Antibody variants against a MarR family regulator

The target is a MarR family DNA-binding transcriptional regulator from Bacillota, or possibly one domain of it: MTLHYQLMRTHTALGRRIFARAQKELGLSSGQPKVLDALLENEGSDQKTLAKLCEIEQATLGNIIMRMEENGLVERRQKAGNRRSFYVYLTEHGKTVAEQMKVIFDEEDTNALQLLSKDEQQLAEELLDKIWQGINNISGGDKA

The starting binder is an antibody Fv: VH: EVTLKESGPALVKPTQTLTLTCTFSGFSVNKYSLAVGWIRQPPGKALEWLANIFSRDSTEYNPSLKNRLTISKDTSKNQVVLTMTNMDPVDTATYYCARVYLFYFDVWGQGTMVTVSS VL: DIQMTQSPSSLSASVGDRVTITCLASEDILMGLAWYQQKPGKAPKLLIYAADDLESGVPSRFSGSGSGTDYTLTISSLQPEDFATYYCQQRFYTPLTFGGGTKVEIK

Predicted starting complex, target first:
């Protein structure tokens, strides 16, 4: 099996399980789980920065944020003197949903890793990071 | 194994403030967030949700009681504390704490009966 | 607030009977429903979450079904230990709300 096939099928399988649970168990639509996850650590990001963190196009993120605001998960704020940028914050409800979405992420990650020892799990994480760096043509720093 | 136990006074006079403590153990940091809720049940009646607190201190309150309720936690002591002000005889109930799992309550304490009377 | 209406409020059945309990939500709750069992003097116990997912350790005679506003708990073959009150709960909308309960009595 080739690398690109293994990455594609693993990502697809994990992503399908996570989205199905996010939709059924938290009522979330496409893209919302990753936006919630990004905001949990990066509250107050502008939409450009948030789109980069989520690896999606800005126009797509804008639509996701609008729907999340309508559903009371986020709010957009402008800072004084800056009327070109909106900064995205979780509401109190949005924070509780984001924390429960993290429960789903953690459970699905645990399930996906169930055949690996702890040492193998750490090695897999390190190897995936090296592969990612190689794809992005980045000179590596210190090895793990 | 996950366990929760409620503690507090069995008897409270009208207008007094009730303070209940939930002591918990067995939560896995790697599997579940530290989220705890409070639910009450008047004798012979249905369950009523009161409040939840989540691992990052976000809180949710039943809006019908929000001006009377405060929930807080001390993770170093594995405790969650519920405070309810201005108690009235209609607040007589069994009070439960429970672990919150995806906004369900998957593990419950045994409950503590609180009677509000003169 | 989402009102949860359970029916019937009580029922009597014989050991071995198939029992169904319904829970009607005032709005679509998107499968965000749980079922709890409570025996006299005891805390509630989670049976079903996400409308149809069986909690660990719960006997397979219990099942949940439904979608939208209409949900059902089914006990396929009633046992003497199933004498209890059953509550549904929705979790998509704050405040979290419970149904009024259904008391199941064994003949």
């Amino acid at each position: 099996m080739t690398l690109h096939y293994q990455l594609m099928r693993t990502h697809t399988a994990l992503g399908r399980r996570i989205f199905a649970r996010a939709q059924k168990e938290l009522g979330l639509s496409s893209g919302q789980p990753k936006v919630l996850d990004a905001l949990l650590e990066n509250e107050g990001s502008d939409q450009k920065t948030l789109a980069k963190l989520c690896e999606i196009e800005q126009a797509t993120l804008g639509n996701i944020i609008m729907r999340m605001e309508e559903n009371g998960l986020v709010e957009r704020r402008q800072k004084a003197g800056n009327r070109r940028s909106f900064y995205v914050y979780l509401t109190e409800h949005g924070k509780t949903v984001a924390e429960q979405m993290k429960v789903i992420f953690d459970e699905e990650d645990t399930n996906a890793l169930q055949l690996l020892s702890k040492d193998e799990q750490q090695l897999a994480e390190e190897l995936l990071d090296k592969i990612w760096q190689g794809i992005n043509n980045i000179s590596g720093g210190d090895k793990a | 194994e996950v366990t929760l136990k409620e503690s507090g006074p069995a008897l409270v006079k009208p207008t007094q403030t009730l303070t209940l403590t939930c002591t918990f153990s067995g939560f896995s940091v790697n599997k579940y967030s530290l989220a705890v809720g409070w639910i009450r049940q008047p004798p012979g009646k249905a369950l009523e949700w009161l409040a939840n607190i989540f691992s990052r201190d976000s809180t949710e309150y039943n809006p019908s009681l929000k001006n009377r309720l405060t929930i807080s936690k001390d993770t170093s002591k594995n405790q969650v504390v519920l405070t309810m002000t201005n108690m009235d005889p209609v607040d007589t109930a069994t009070y439960y704490c429970a672990r919150v799992y995806l906004f369900y309550f998957d593990v419950w304490g045994q409950g503590t009966m609180v009677t509000v009377s003169s | 607030d989402i009102q949860m209406t359970q029916s019937p409020s009580s029922l009597s059945a014989s050991v071995g009977d198939r029992v169904t309990i319904t829970c009607l939500a005032s709005e679509d709750i998107l499968m965000g429903l749980a079922w709890y069992q409570q025996k006299p003097g005891k805390a509630p116990k989670l049976l079903i979450y996400a409308a149809d997912d069986l909690e660990s350790g719960v006997p397979s005679r219990f099942s949940g079904s439904g979608s939208g506003t209409d949900y059902t708990l089914t006990i396929s073959s009633l046992q003497p230990e199933d004498f209890a009150t059953y509550y549904c709960q929705q979790r998509f909308y704050t405040p979290l709300t419970f149904g009024g309960g259904t008391k199941v009595e064994i003949k």

The site is mostly helical. One side runs from target R21 through K24, E25 and L26 to the loop residue G27, and the other from E92 to E107, with L40 nearby. Binder residues are marked HC or LC, for heavy or light chain, and numbered sequentially along each; unmarked residues are the target's. All structures and outcomes here come from a prediction model, and none from an assay.

We begin with HC A35L/R56H, taking the start as the reference. HC A35 has no lasting target contact, while HC R56, in CDR-H2, lies against L40 and E99, salt-bridges E41 and makes a backbone hydrogen bond with E99. The pair is predicted to be strongly deleterious. The model cannot place this variant reliably, so we cannot tell lost arginine contacts from crowding by leucine.

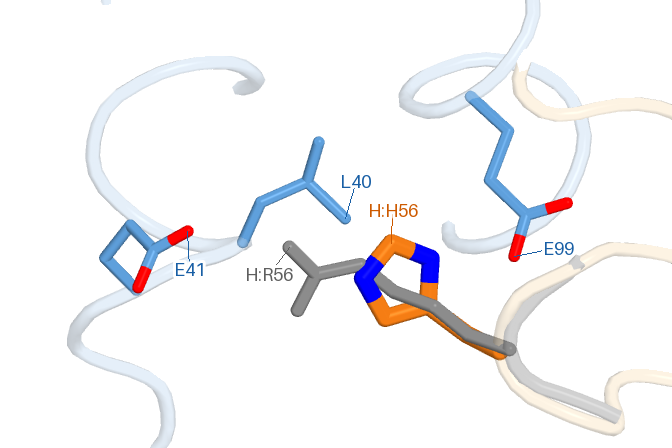
HC R56H is shown beside L40, E41 and E99, with the old side chain gray, the new one orange and target residues blue. Each close-up shows one of several predicted models, with close polar atoms joined by dashes; a bond that most other predictions lack is treated as absent in the text.

Round two is HC E60N/Y101R. HC E60 hydrogen-bonds to H93 and T96, and HC Y101, in CDR-H3, bonds to R21 and E107 and touches V103. Predicted binding is greatly reduced. No dependable complex emerges. Asparagine may be a poorer hydrogen-bond acceptor here than glutamate, but the edits are not separated.

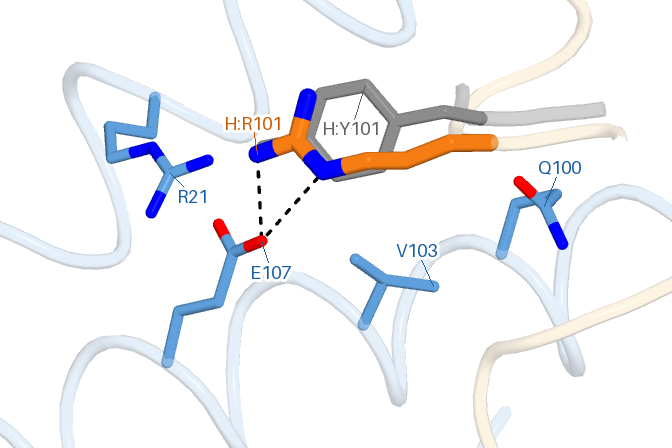
HC Y101R appears with R21, Q100, V103 and E107.

Round three combines HC T59R with LC L30W, where the old residues just graze E92 and K24, respectively. This variant is expected to be a weaker binder. Its placement is uncertain, though bulkier side chains may be hard to fit at these edges.

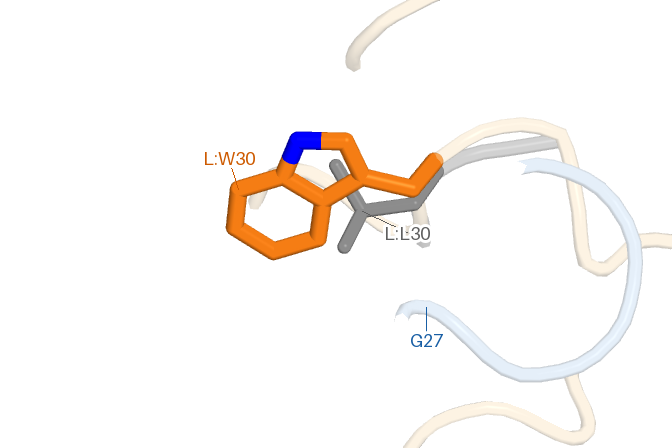
LC L30W is drawn near G27.

Round four tries HC R56L/T59K, replacing the arginine that bridges to E41 and the threonine that brushes E92. The pair is predicted to be beneficial, and this design becomes the reference. HC L56 gives up the salt bridge but keeps the packing and backbone bond with E99, while HC K59 gains a backbone hydrogen bond with E92. The bridge therefore seems dispensable, and lysine may suit these acidic surroundings.

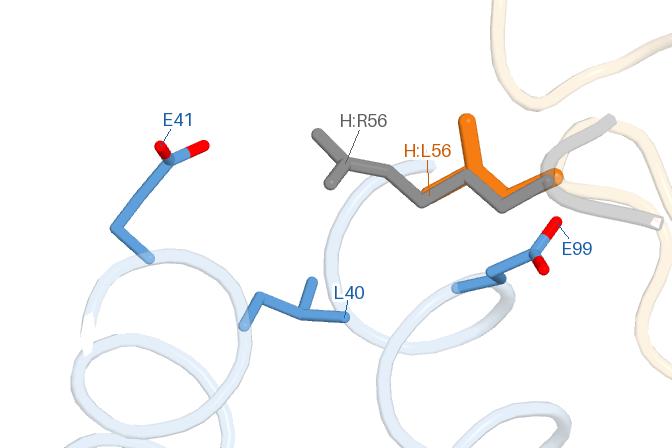
HC R56L is seen with L40, E41 and E99.

In round five we have HC S33G/K59I/Y101S. HC S33 skims V103, HC K59 bonds to E92, and HC Y101 spans R21, V103 and E107. The result is far inferior by the score. Without a trustworthy structure, we can only suspect that serine is too short to reach E107, or that the other edits disturb their loops.

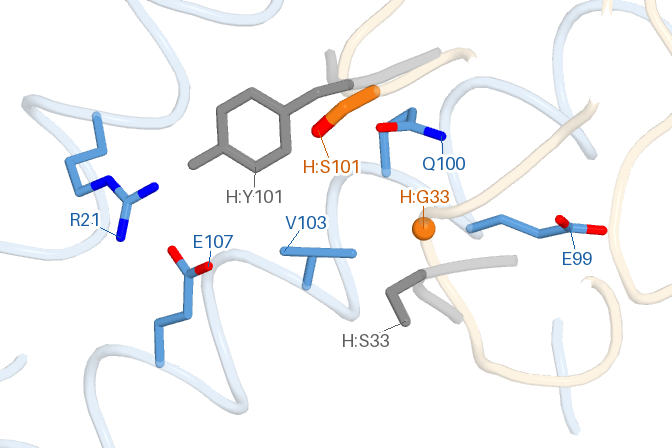
HC S33G/Y101S is drawn among R21, E99, Q100, V103 and E107.

Round six brings HC S58T/L102N and LC R91H. In the reference, HC S58 hydrogen-bonds to E99, HC L102 nestles among E25, L26, Q100 and I104, and LC R91 bonds to the backbone of K24 and E25. The combination is expected to reduce affinity sharply. Its contacts are unresolved, but a polar asparagine facing hydrophobic L26 and I104 is a plausible cause.

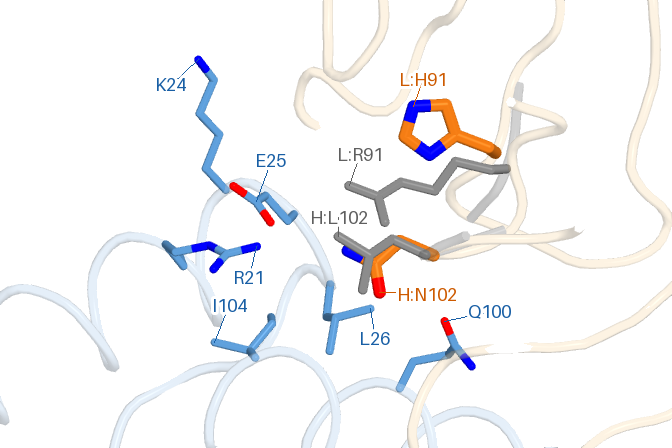
HC L102N and LC R91H are overlaid on the reference pose near K24, E25, L26, Q100 and I104.

Round seven makes HC S33M/E60G and LC D52L. The old residues respectively graze V103, bond to H93 and T96, and salt-bridge K24. Predicted binding is much reduced, and the model settles on no clear arrangement. Removing both carboxylates probably costs polar contacts on either side of the site, although methionine may contribute too.

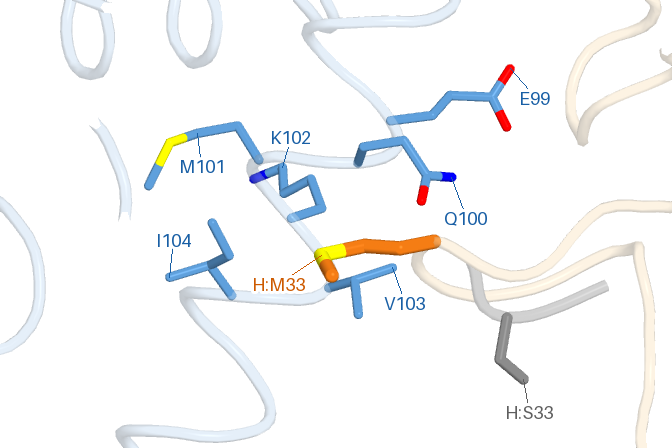
HC S33M is overlaid on the reference pose beside target residues E99 through I104.

Round eight is LC G32P/R91H/F92R. LC G32 has no persistent contact, LC R91 holds the backbone of K24 and E25, and LC F92 rests on L26 and G27. These edits are expected to enhance affinity, and all join the reference. LC P32 now meets E25 and L26, LC H91 keeps the bond to the E25 backbone, and LC R92 bonds to the backbone of G27. LC L30, M31 and A50 also gain packing, which suggests a closer fit for the light chain as a whole.

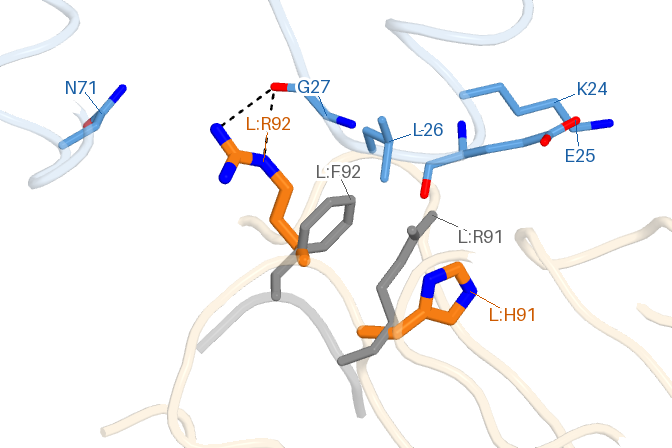
LC R91H/F92R is shown with K24, E25, L26 and G27.

For round nine, take HC Y32L with LC D52H/T94Y. HC Y32 lies across L40, E99 and K102, LC D52 pairs with K24, and LC T94 touches H93. The variant is inferior by the score. HC L32 contacts K102 and V103, LC Y94 stays on H93, and LC H52 hardly reaches K24. HC S58 gains a bond to E99, while HC K59 loses its bond to E92. The missing salt bridge and altered packing are likely costs.

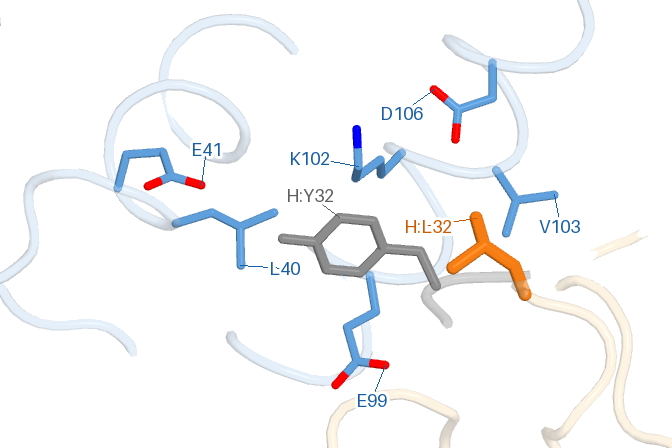
HC Y32L appears beside L40, E99, K102 and V103.

Round ten is HC S33T/Y101R. The serine lightly contacts Q100 and V103, and the tyrosine bonds to R21 and E107. Predicted binding is improved, so the reference takes both edits. HC T33 sits against V103, HC R101 salt-bridges E107 despite the nearby positive charge of R21, and HC S58 picks up the E99 bond. Threonine's extra methyl and the new charge pair may both help. Notice that round two also had this arginine, which casts suspicion on HC E60N there, though the backgrounds differ.

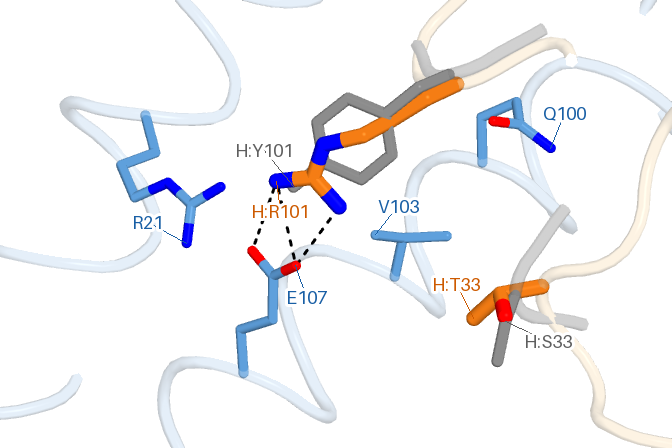
HC S33T/Y101R is drawn with R21, Q100, V103 and E107.

Round eleven joins HC S58Q to LC D53H/T94Q. HC S58 bonds to E99, LC D53 salt-bridges K24 while lying close to the like-charged E25, and LC T94 just reaches H93. We get what is expected to be a much weaker binder. No reliable geometry explains it, but losing the attraction to K24 may outweigh any relief near E25, and glutamine may be too long to replace serine.

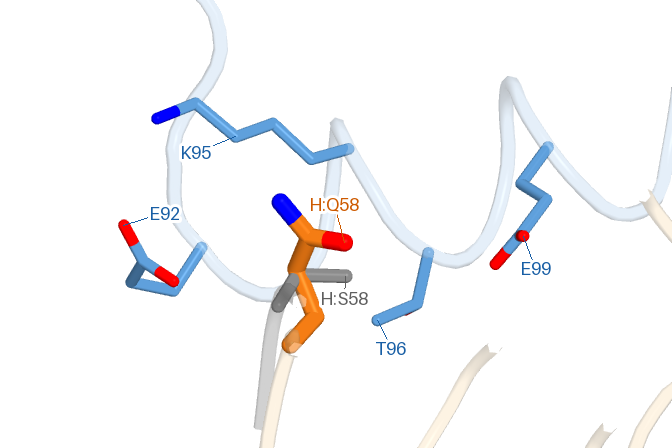
HC S58Q is seen beside E92, K95, T96 and E99.

Round twelve introduces HC F54Y and LC D52Y. HC F54 leans on T96 and Q100, and LC D52 bridges to K24. Together they are predicted to be deleterious. HC Y54 keeps the same partners, but LC Y52 has no stable contact. HC S58 also loses its E99 bond, and LC L30 its packing with G27. As in round nine, the broken K24 bridge is a reasonable suspect.

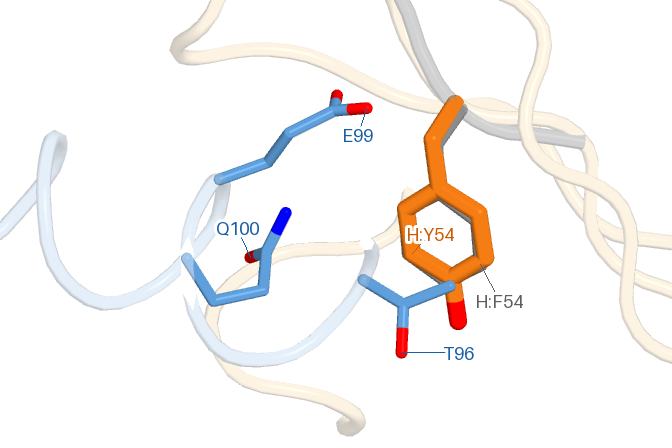
HC F54Y is shown against T96, E99 and Q100.

Round thirteen pairs HC F103H with LC L30T. HC F103 fits among L26, T96, V97 and Q100, and LC L30 touches G27. Predicted binding is severely reduced, with no convincing placement. Both edits add polarity, and histidine probably substitutes poorly for phenylalanine against L26 and V97.

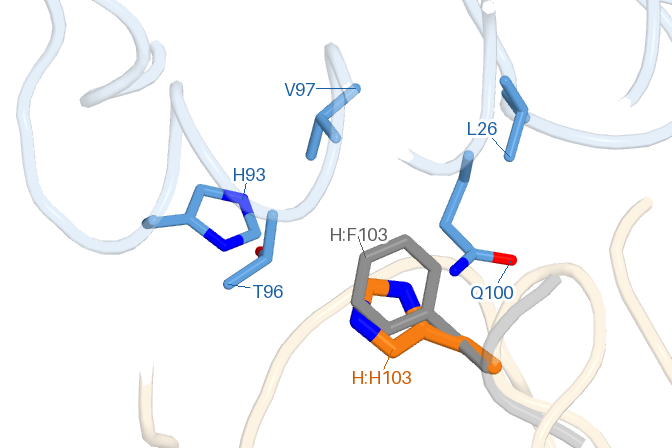
HC F103H appears among L26, H93, T96, V97 and Q100.

Round fourteen tests HC S58T with LC L30G/R92L. HC S58 bonds to E99, LC L30 rests on G27, and LC R92 bonds to the G27 backbone. The set is predicted to be about neutral, and the reference stays. HC T58 now touches K95, LC G30 loses contact, and LC L92 only brushes L26, G27 and H93. HC K59 loses its E92 bond, and LC P32 its E25 packing. The contacts do not explain so little change, though these edge positions may simply be tolerant.

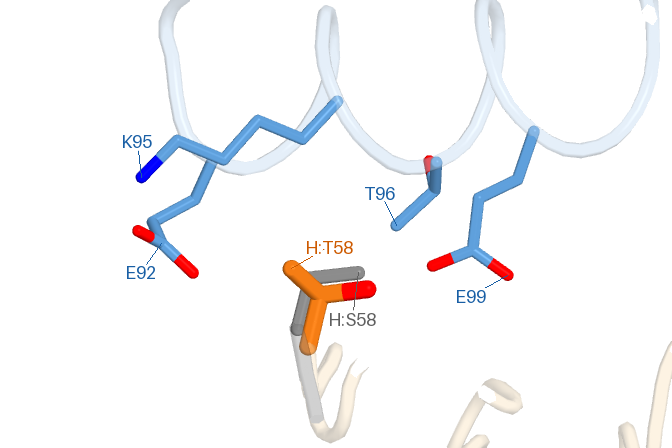
HC S58T is drawn near E92, K95, T96 and E99.

The best design is thus the one from round ten, carrying HC S33T/R56L/T59K/Y101R and LC G32P/R91H/F92R. Its interface is modelled with confidence, and it is expected to be a far stronger binder than the start: VH: EVTLKESGPALVKPTQTLTLTCTFSGFSVNKYTLAVGWIRQPPGKALEWLANIFSLDSKEYNPSLKNRLTISKDTSKNQVVLTMTNMDPVDTATYYCARVRLFYFDVWGQGTMVTVSS VL: DIQMTQSPSSLSASVGDRVTITCLASEDILMPLAWYQQKPGKAPKLLIYAADDLESGVPSRFSGSGSGTDYTLTISSLQPEDFATYYCQQHRYTPLTFGGGTKVEIK

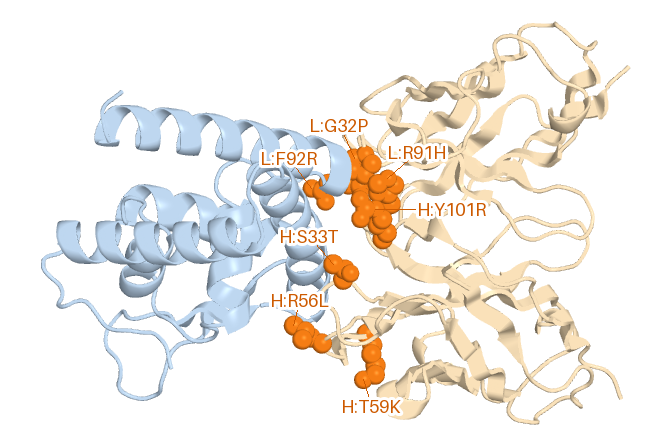
The whole final complex has the target in pale blue, the binder in pale orange and side chains that differ from the start as orange spheres.

So what does this target want? At the center, the predictions favor hydrophobic side chains: HC L102 and F103 against L26, V97 and I104, with HC F54 over T96 and Q100. Around them they favor complementary polar groups, with acidic LC D52 and D53 at K24, HC E60 at H93 and T96, and basic HC R101 at E107, accompanied by HC T33 on V103. HC L56/K59 and LC P32/H91/R92 are favored as sets, with no single member isolated. HC S58, LC L30 and LC R92 appear to allow some variation. What the predictions argue against, always from combined edits, is making the central hydrophobic residues polar, cutting HC position 101 down to serine, or removing the carboxylates that face K24, H93 and T96.